Client: The target is a bacterial DUF2190 domain-containing protein: MQPLNKNYVAEDATAQYLIAKAGTTNEKTLKSDAAAVNQLGVICQPGTVAIGDRTDITILGEAEVLCAGNIDAGKSFTSDGAGKAVAANAGERATGIVLEAGAATRIVRCLVIPHTA

The starting antibody Fv is: VH: EVQLVESGGALVQPGRSLRLSCAASGFTFSKKHMHWVRQAPGKGLEWVSGIDVHGHPLGYADSVKGRFTISRDNAKNSLYLQVNSLRAEDTALYYCVKESPTITEEIIGLLYFDYWGQGTLVTVSS VL: DIVMTQFPLSLPVTPGEPASISCRSSQSLISDLGENVLDWYLQKPGQSPQLLIYLVSHRASGVPDRFSGSGSGTDFTLKISRVEAEDVGVYYCMQYLELPTFGQGTRLEIK

Modelled complex:
């Protein structure tokens, strides 16, 4: 299955493998944080993305995400304060599901599928 | 200015429990991973535990697993460590520690401890 | 657990001379992002630890340029080009590739 990617204008600095949330308009994006309930998906644009530049985000399907903590394979993930993946608690808005075990500093395969964990 | 102020350390007998606290200010506490690091008198540093922004423990050192529980209250900007079944080897100064920001314009995945408290002393003696 | 081993454990130096501290990890510290997740801390007498160097070679804010770090994989070095009296203390390396672990510490003292 090929992922669905969509292009956005970054309103703050971000990078490949980080979780993105909705920006101030429907064509803009912000790096996600721990309070976000409006997560869009995972940045797939290689490298770093400067404020004002365009970036591709995987909004549905397989992607790769940078983890900040332990996440068992098959579990829902959400954002930490800097757009990295951490395990989602029950009832939290999740960006998707990790397809392999996550740990701090790991980039893991995931399925971007926004849902409530 | 970032400040981390620990409390709750005491002189106690083996087998007792304590609850250590850390009051945080000068940053958005709810957006940062937090940690406890301890140092036995005259010894080196030992990471004890860490906790993510959602209150999920990142893990525990093997020496404290099953006895210590890390927690946080984001509404009160506070980090906690419940230390149960204390042993002589748990005698240490316990530091509250803030994890770094994750990204700069040039670097993804920063991981270091940028601010440390002054510590709270736990002494376990019979 | 990743074991961090420091050499030497005690380092007496004459002021103005260079110092070198080694840190070895039991496994590679290279993350999936290609960075070695190895940091250095200094604990001055009577103080809490403070960050000195992060990701092998990056100096923290306010750290003098006489401090430098190098290395990759499992072998890392902290160098002080000219030791000053204020550099006295215990130096720790730390890995954060997995759950953090510290080296034993290297005590730097003025002769």
């Amino acid at each position: 299955m090929q992922p669905l990617n969509k292009n956005y204008v970054a309103e703050d600095a971000t990078a490949q493998y980080l979780i993105a949330k909705a920006g101030t308009t429907n064509e803009k994006t912000l790096k996600s944080d721990a309070a976000a309930v409006n997560q869009l998906g995972v940045i797939c644009q290689p490298g770093t993305v400067a404020i004002g530049d365009r970036t591709d985000i995987t909004i549905l399907g397989e992607a790769e995400v940078l983890c900040a903590g332990n996440i068992d394979a098959g579990k829902s993930f959400t954002s930490d304060g800097a757009g990295k993946a951490v395990a989602a608690n029950a009832g939290e808005r999740a960006t998707g599901i990790v397809l392999e075990a996550g740990a701090a500093t790991r980039i893991v395969r995931c399925l971007v599928i926004p849902h409530t964990a | 200015e970032v400040q981390l102020v620990e409390s709750g350390g005491a002189l106690v007998q083996p087998g007792r429990s304590l609850r250590l606290s850390c009051a945080a200010s000068g940053f958005t506490f709810s957006k940062k991973h937090m940690h406890w690091v301890r140092q036995a008198p005259g010894k080196g540093l030992e990471w004890v535990s860490g906790i993510d922004v959602h209150g999920h423990p990142l893990g525990y050192a093997d020496s404290v697993k099953g006895r210590f529980t890390i927690s946080r209250d984001n509404a009160k900007n506070s980090l906690y460590l419940q230390v149960n079944s204390l042993r002589a080897e748990d005698t240490a100064l316990y530091y509250c520690v803030k994890e770094s920001p994750t990204i700069t314009e040039e670097i993804i995945g920063l991981l270091y401890f940028d601010y440390w408290g002054q510590g709270t002393l736990v002494t376990v003696s019979s | 657990d990743i074991v961090m081993t420091q050499f030497p454990l005690s380092l007496p130096v004459t002021p103005g001379e260079p110092a070198s501290i080694s840190c070895r990890s039991s496994q590679s510290l290279i993350s999936d992002l290609g960075e070695n997740v190895l940091d250095w801390y200094l604990q001055k007498p009577g103080q809490s630890p403070q960050l000195l160097i992060y990701l092998v070679s990056h100096r923290a804010s306010g750290v003098p340029d006489r401090f430098s770090g190098s290395g990759s994989g499992t072998d890392f070095t902290l160098k002080i080009s000219r030791v000053e009296a204020e550099d006295v203390g215990v130096y720790y390396c730390m890995q954060y590739l997995e759950l953090p672990t510290f080296g034993q510490g290297t005590r730097l003292e003025i002769k």

Consultant: Every structure here, and every verdict on whether binding rises, falls or holds, is computed rather than measured.

Client: Numbering sequentially along each chain, what happens with heavy-chain L111Y plus light-chain D32F?

Consultant: Leu111 grazes target Lys84 and Thr105, while Asp32 rests against target Ile107 and hydrogen-bonds to its backbone. Predicted binding is sharply reduced, and the mutant cannot be placed reliably on the target. Phenylalanine cannot supply a side-chain hydrogen bond, which may matter, but neither swap can be blamed separately.

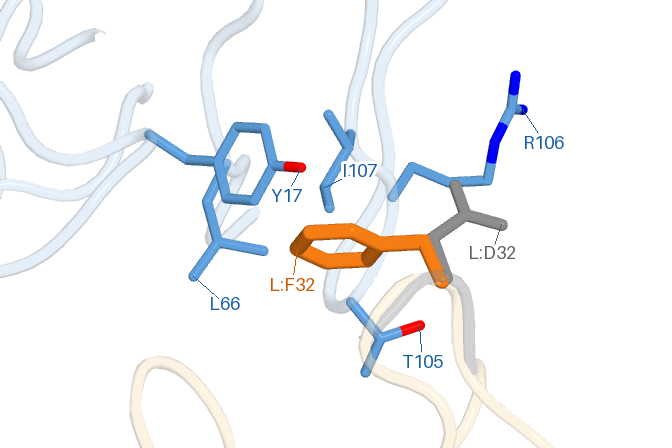
Light-chain D32F is overlaid on the earlier pose near target Tyr17, Leu66 and Ile107, with the old side chain gray, the new orange and the target blue. These views use one predicted model apiece and draw its polar contacts as dashes; a bond that most other predictions lack is treated as absent in the text.

Client: What about heavy-chain I103D with I108V?

Consultant: In CDR-H3, Ile103 contacts target Thr14, and Ile108 contacts target Ala15 and Thr48. The mutant outperforms the start in silico and becomes the running best. Asp103 just reaches target Lys31, Val108 meets target Leu18, and heavy-chain Asp52 gains contact with target Val86. A complementary charge and a smaller hydrophobic group could each help.

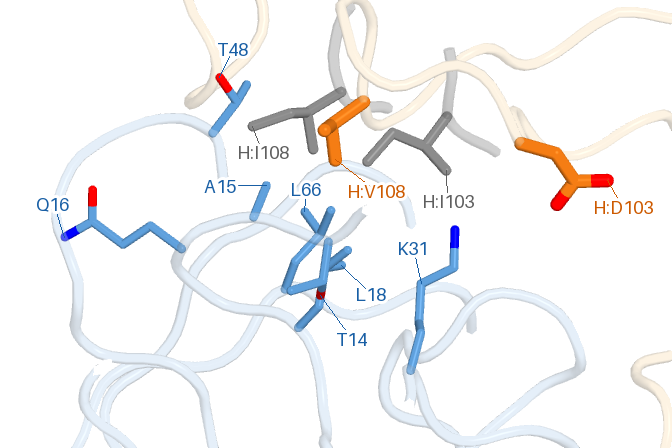
Heavy-chain I103D and I108V appear with target Thr14, Ala15, Leu18, Lys31 and Thr48.

Client: And heavy-chain G109R on top of those?

Consultant: Gly109, also in CDR-H3, only brushes target Lys84. Predicted binding is reduced, so glycine stays. Arginine finds no lasting partner, although heavy-chain Ile107 picks up target Leu18. A long, positive side chain probably fits poorly beside a lysine.

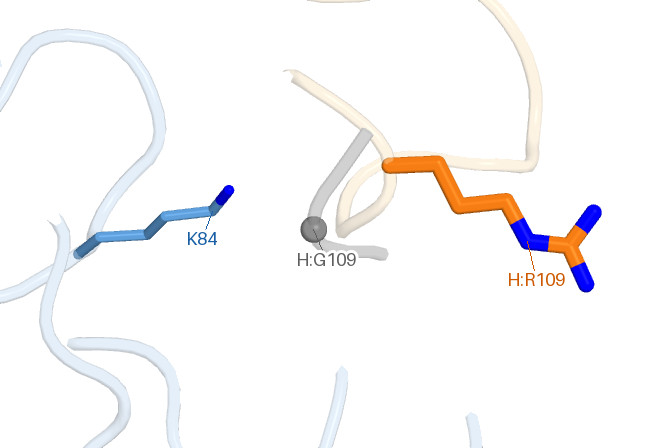
Heavy-chain G109R is shown beside target Lys84.

Client: What does light-chain I30L do?

Consultant: Ile30 sits in CDR-L1 without any stable target contact. Predicted binding is improved, and the swap joins the running best. Leu30 has no stable contact either. Elsewhere, heavy-chain Lys31 gains target Gly81 and heavy-chain Val53 loses target Ala34, but these shifts do not clearly explain the gain.

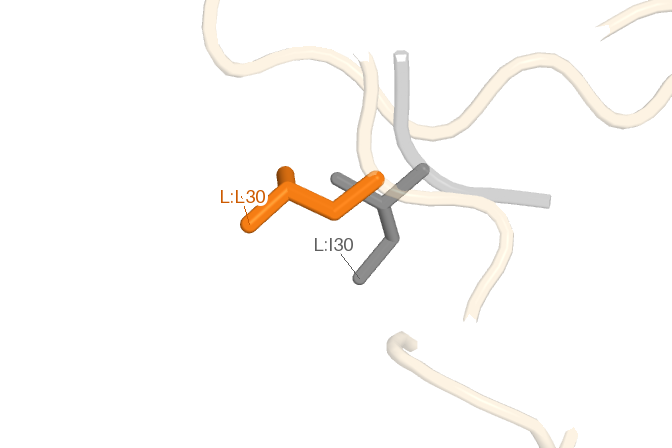
Light-chain I30L is shown with no target residue near enough to draw.

Client: How about heavy-chain V108T together with G109D?

Consultant: In the running best, Val108 lies against target Ala15, and the Gly109 backbone hydrogen-bonds to target Lys84. This pair underperforms badly in silico and is dropped. Asp109 forms a salt bridge with that lysine, but Thr108 holds no steady contact, and heavy-chain Lys31 and His54 lose target Gly81 and Val86, respectively. The cost may come from polarity at 108, a side chain at 109, or both.

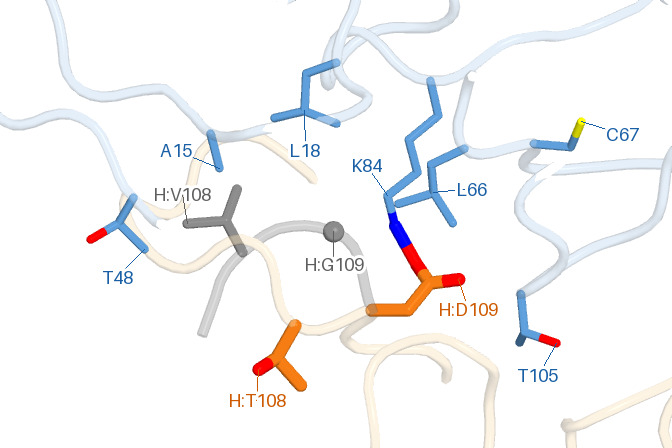
Heavy-chain V108T and G109D appear with target Ala15, Leu18 and Lys84.

Client: What about heavy-chain V53L?

Consultant: Val53, in CDR-H2, leans on target Asp80. The swap reduces predicted binding and is not kept. Leucine touches both Asp80 and Val86 of the target, and heavy-chain His54 settles against target Asn89. However, His54 loses target Thr78, and heavy-chain Lys31 loses its packing against target Asp33 and Gly81. The extra bulk may displace its neighbours.

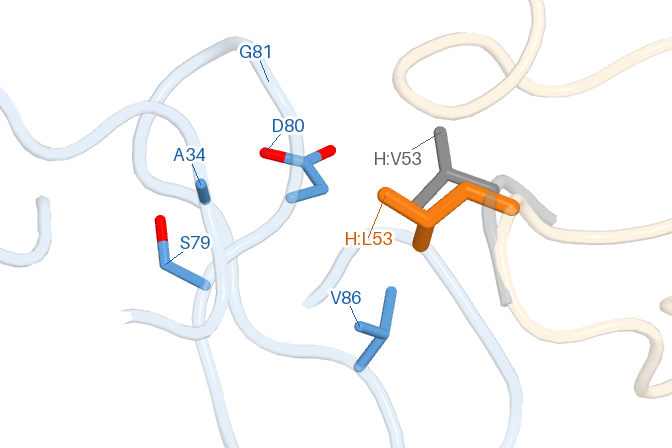
Heavy-chain V53L is shown among target Ala34, Asp80, Gly81 and Val86.

Client: And heavy-chain V108I with light-chain H58N?

Consultant: Val108 touches target Ala15, while His58, in CDR-L2, has no consistent partner on the target. Predicted binding is greatly reduced, so the running best stands. Ile108 reaches target Ala15 and Leu18, and Asn58 remains unengaged. Heavy-chain Lys31 and His54 both lose packing contacts. Isoleucine may be too large here, though the light-chain swap could also be responsible.

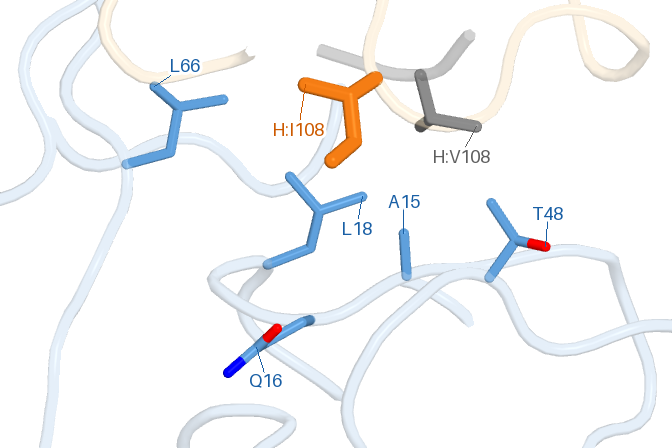
Heavy-chain V108I appears with target Ala15, Leu18 and Thr48.

Client: How does heavy-chain G109R fare now that light-chain Leu30 is present?

Consultant: Here Gly109 starts with its backbone hydrogen bond to target Lys84. The mutant underperforms the running best by a wide margin in silico and is discarded. Arginine again finds no stable contact. Heavy-chain His33 stops packing against target Asp80, and light-chain Asp32 loses a salt bridge to target Arg106, suggesting a disturbance that spreads across both chains.

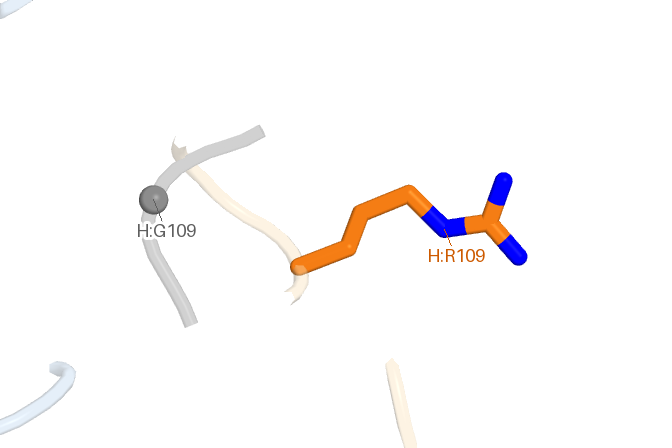
Heavy-chain G109R is shown with the old binder overlaid on the new pose and no target residue close enough to draw.

Client: What happens with heavy-chain V53T?

Consultant: Val53 rests on target Asp80. Predicted binding is greatly improved, making this the running best. Thr53 only skims target Asp80, Gly81 and Val86, and heavy-chain His54 loses a hydrogen bond to target Glu92, so the contacts do not account for the gain. Plausibly, a valine-sized but more polar group suits this acidic neighbourhood, where the larger leucine does not.

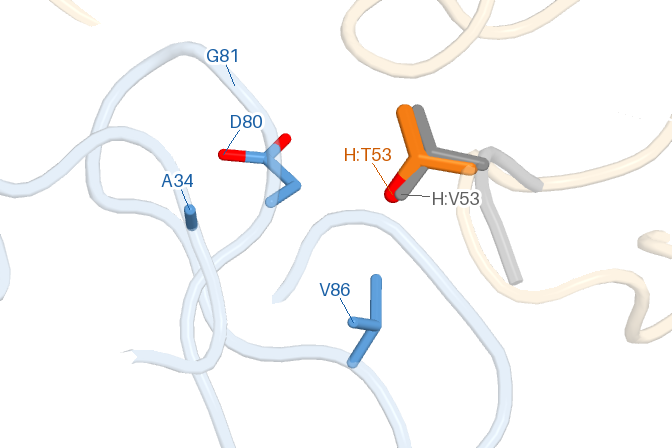
Heavy-chain V53T is shown with target Ala34, Asp80, Gly81 and Val86.

Client: And next door, heavy-chain H54F?

Consultant: His54 sits against target Thr78 and Val86, and its backbone hydrogen-bonds to target Asn89. In silico, the mutant underperforms severely, so histidine stays. Phenylalanine keeps target Thr78 and adds Ala34, but gives up Val86 and Asn89. Heavy-chain contacts with target Asp33, Asn70 and Ala82 also suffer. The site seems to prefer a smaller, polar ring.

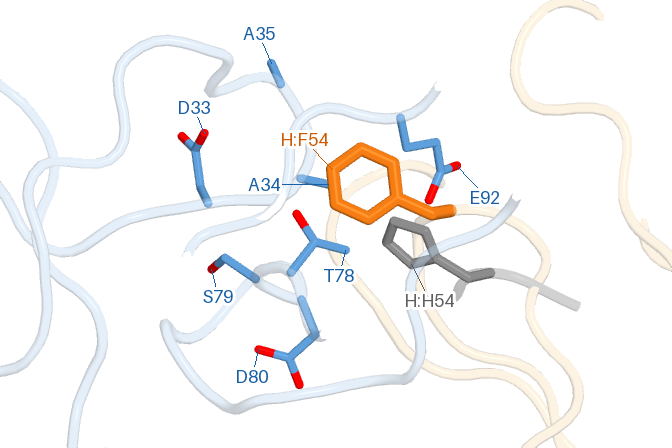
Heavy-chain H54F appears among target Ala34, Thr78, Ser79 and Glu92.

Client: What about heavy-chain L111F?

Consultant: Leu111, in CDR-H3, makes only glancing contact with target Thr105. Predicted binding is essentially unchanged, and leucine is retained. Phe111 has no steady contact. Light-chain Tyr96 gains target Thr105 while heavy-chain Gly109 loses its bond to target Lys84, changes that may offset each other.

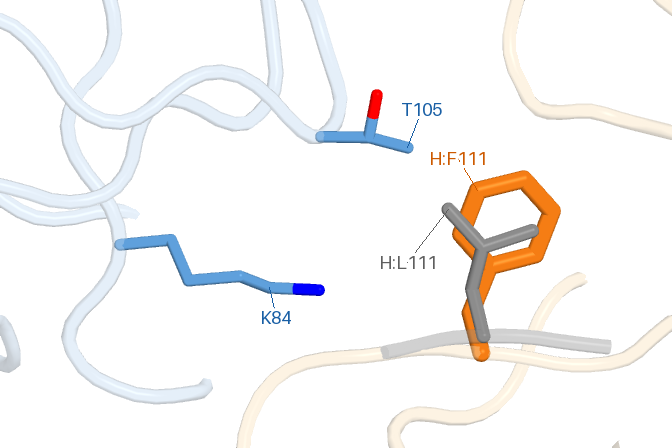
Heavy-chain L111F is shown near target Lys84 and Thr105.

Client: And light-chain L97I?

Consultant: Leu97, in CDR-L3, hydrogen-bonds through its backbone to target Thr105. The mutant roughly ties the running best in silico and is not adopted. Isoleucine makes the same bond, as one might expect when a similar side chain sits on the same backbone.

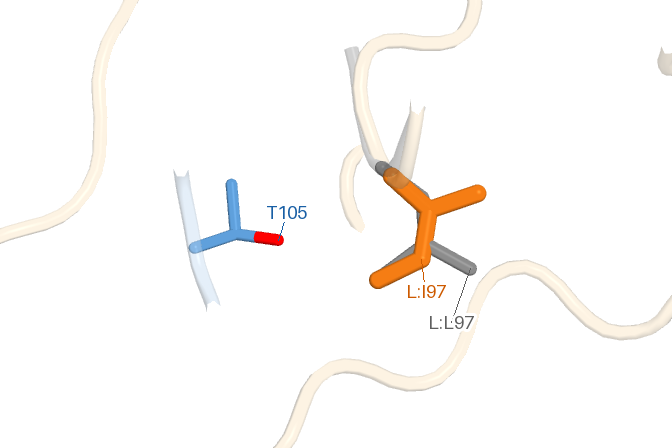
Light-chain L97I appears beside target Thr105.

Client: What does heavy-chain G109A do?

Consultant: Gly109 has its backbone bond to target Lys84. With alanine, predicted binding is reduced, and glycine remains. Ala109 merely grazes the lysine. Heavy-chain Pro101 and Val108 lose target Ala82 and Ala15, respectively, although heavy-chain Ile107 and Leu111 gain contacts. Since even a methyl group carries a cost, the loop probably needs glycine's small size or backbone freedom.

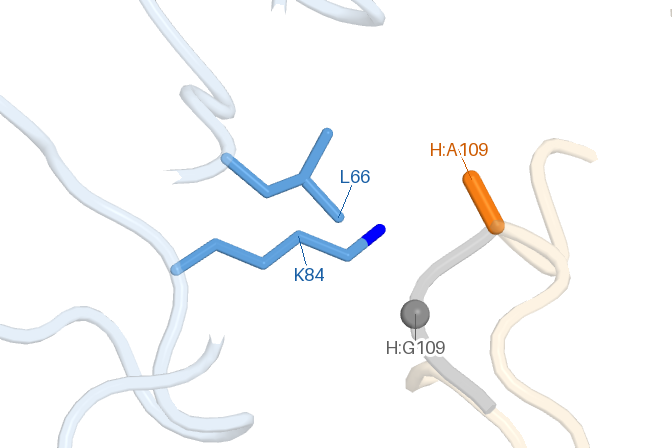
Heavy-chain G109A is shown with target Leu66 and Lys84.

Client: How about light-chain D32K?

Consultant: Asp32, in CDR-L1, lies against target Arg106 and Ile107, forming a salt bridge with the former and a hydrogen bond to the latter's backbone. The mutant underperforms in silico and is set aside. Lysine keeps only the packing against Ile107, and heavy-chain Gly109 loses its bond to target Lys84. A negative charge probably suits the neighbouring arginine better.

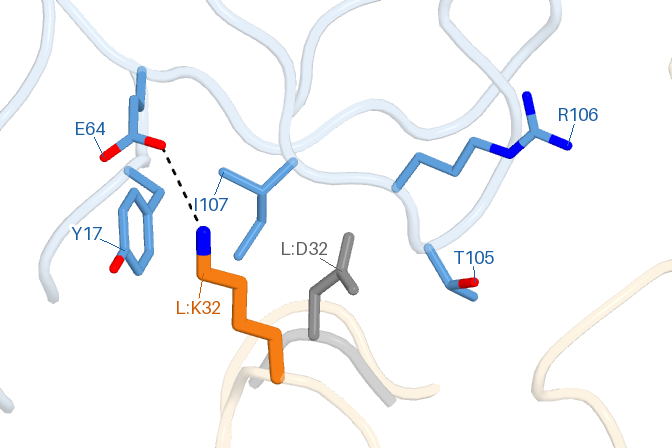
Light-chain D32K appears with target Tyr17, Glu64, Arg106 and Ile107.

Client: Which design comes out best overall?

Consultant: The one carrying heavy-chain V53T, I103D and I108V with light-chain I30L. Its predicted binding is greatly improved over the start, and its interface is modelled with confidence. Its sequence is: VH: EVQLVESGGALVQPGRSLRLSCAASGFTFSKKHMHWVRQAPGKGLEWVSGIDTHGHPLGYADSVKGRFTISRDNAKNSLYLQVNSLRAEDTALYYCVKESPTDTEEIVGLLYFDYWGQGTLVTVSS VL: DIVMTQFPLSLPVTPGEPASISCRSSQSLLSDLGENVLDWYLQKPGQSPQLLIYLVSHRASGVPDRFSGSGSGTDFTLKISRVEAEDVGVYYCMQYLELPTFGQGTRLEIK

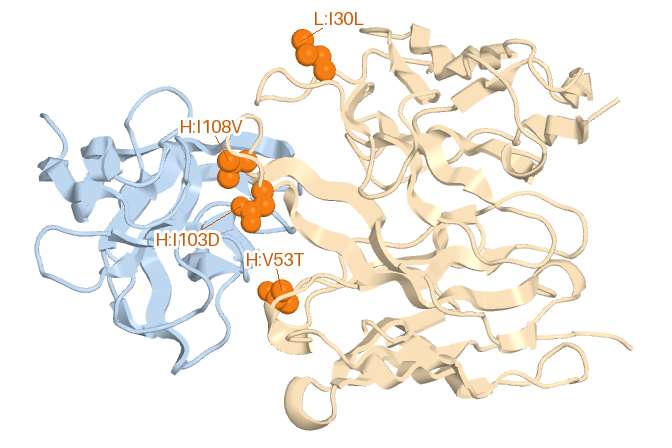
The whole final complex is shown with the target pale blue, the binder pale orange and the side chains changed from the start as orange spheres.

Client: So what does this target want from a binder?

Consultant: The predictions favor matched charges: heavy-chain Lys31 at target Asp33, heavy-chain Asp103 at target Lys31, and light-chain Asp32 at target Arg106. Around target Thr78, Asp80 and Val86, they favor modestly sized polar residues, namely heavy-chain His33, Asp52, Thr53 and His54.

Hydrophobic contact comes from light-chain Leu33 on target Tyr17, Leu66 and Ile107, and from a compact heavy-chain Val108 on target Ala15. Backbone hydrogen bonds link heavy-chain Pro57 and Leu58 to target Asn70, heavy-chain Gly109 to target Lys84, and light-chain Leu97 to target Thr105. Isoleucine at light-chain 97 and phenylalanine at heavy-chain 111 are tolerated.

The predictions argue against replacing heavy-chain Gly109, adding hydrophobic bulk at heavy-chain 53 or 54, or reversing the charge at light-chain 32. An extra local contact is no guarantee of better predicted binding, so judge each swap across the whole interface.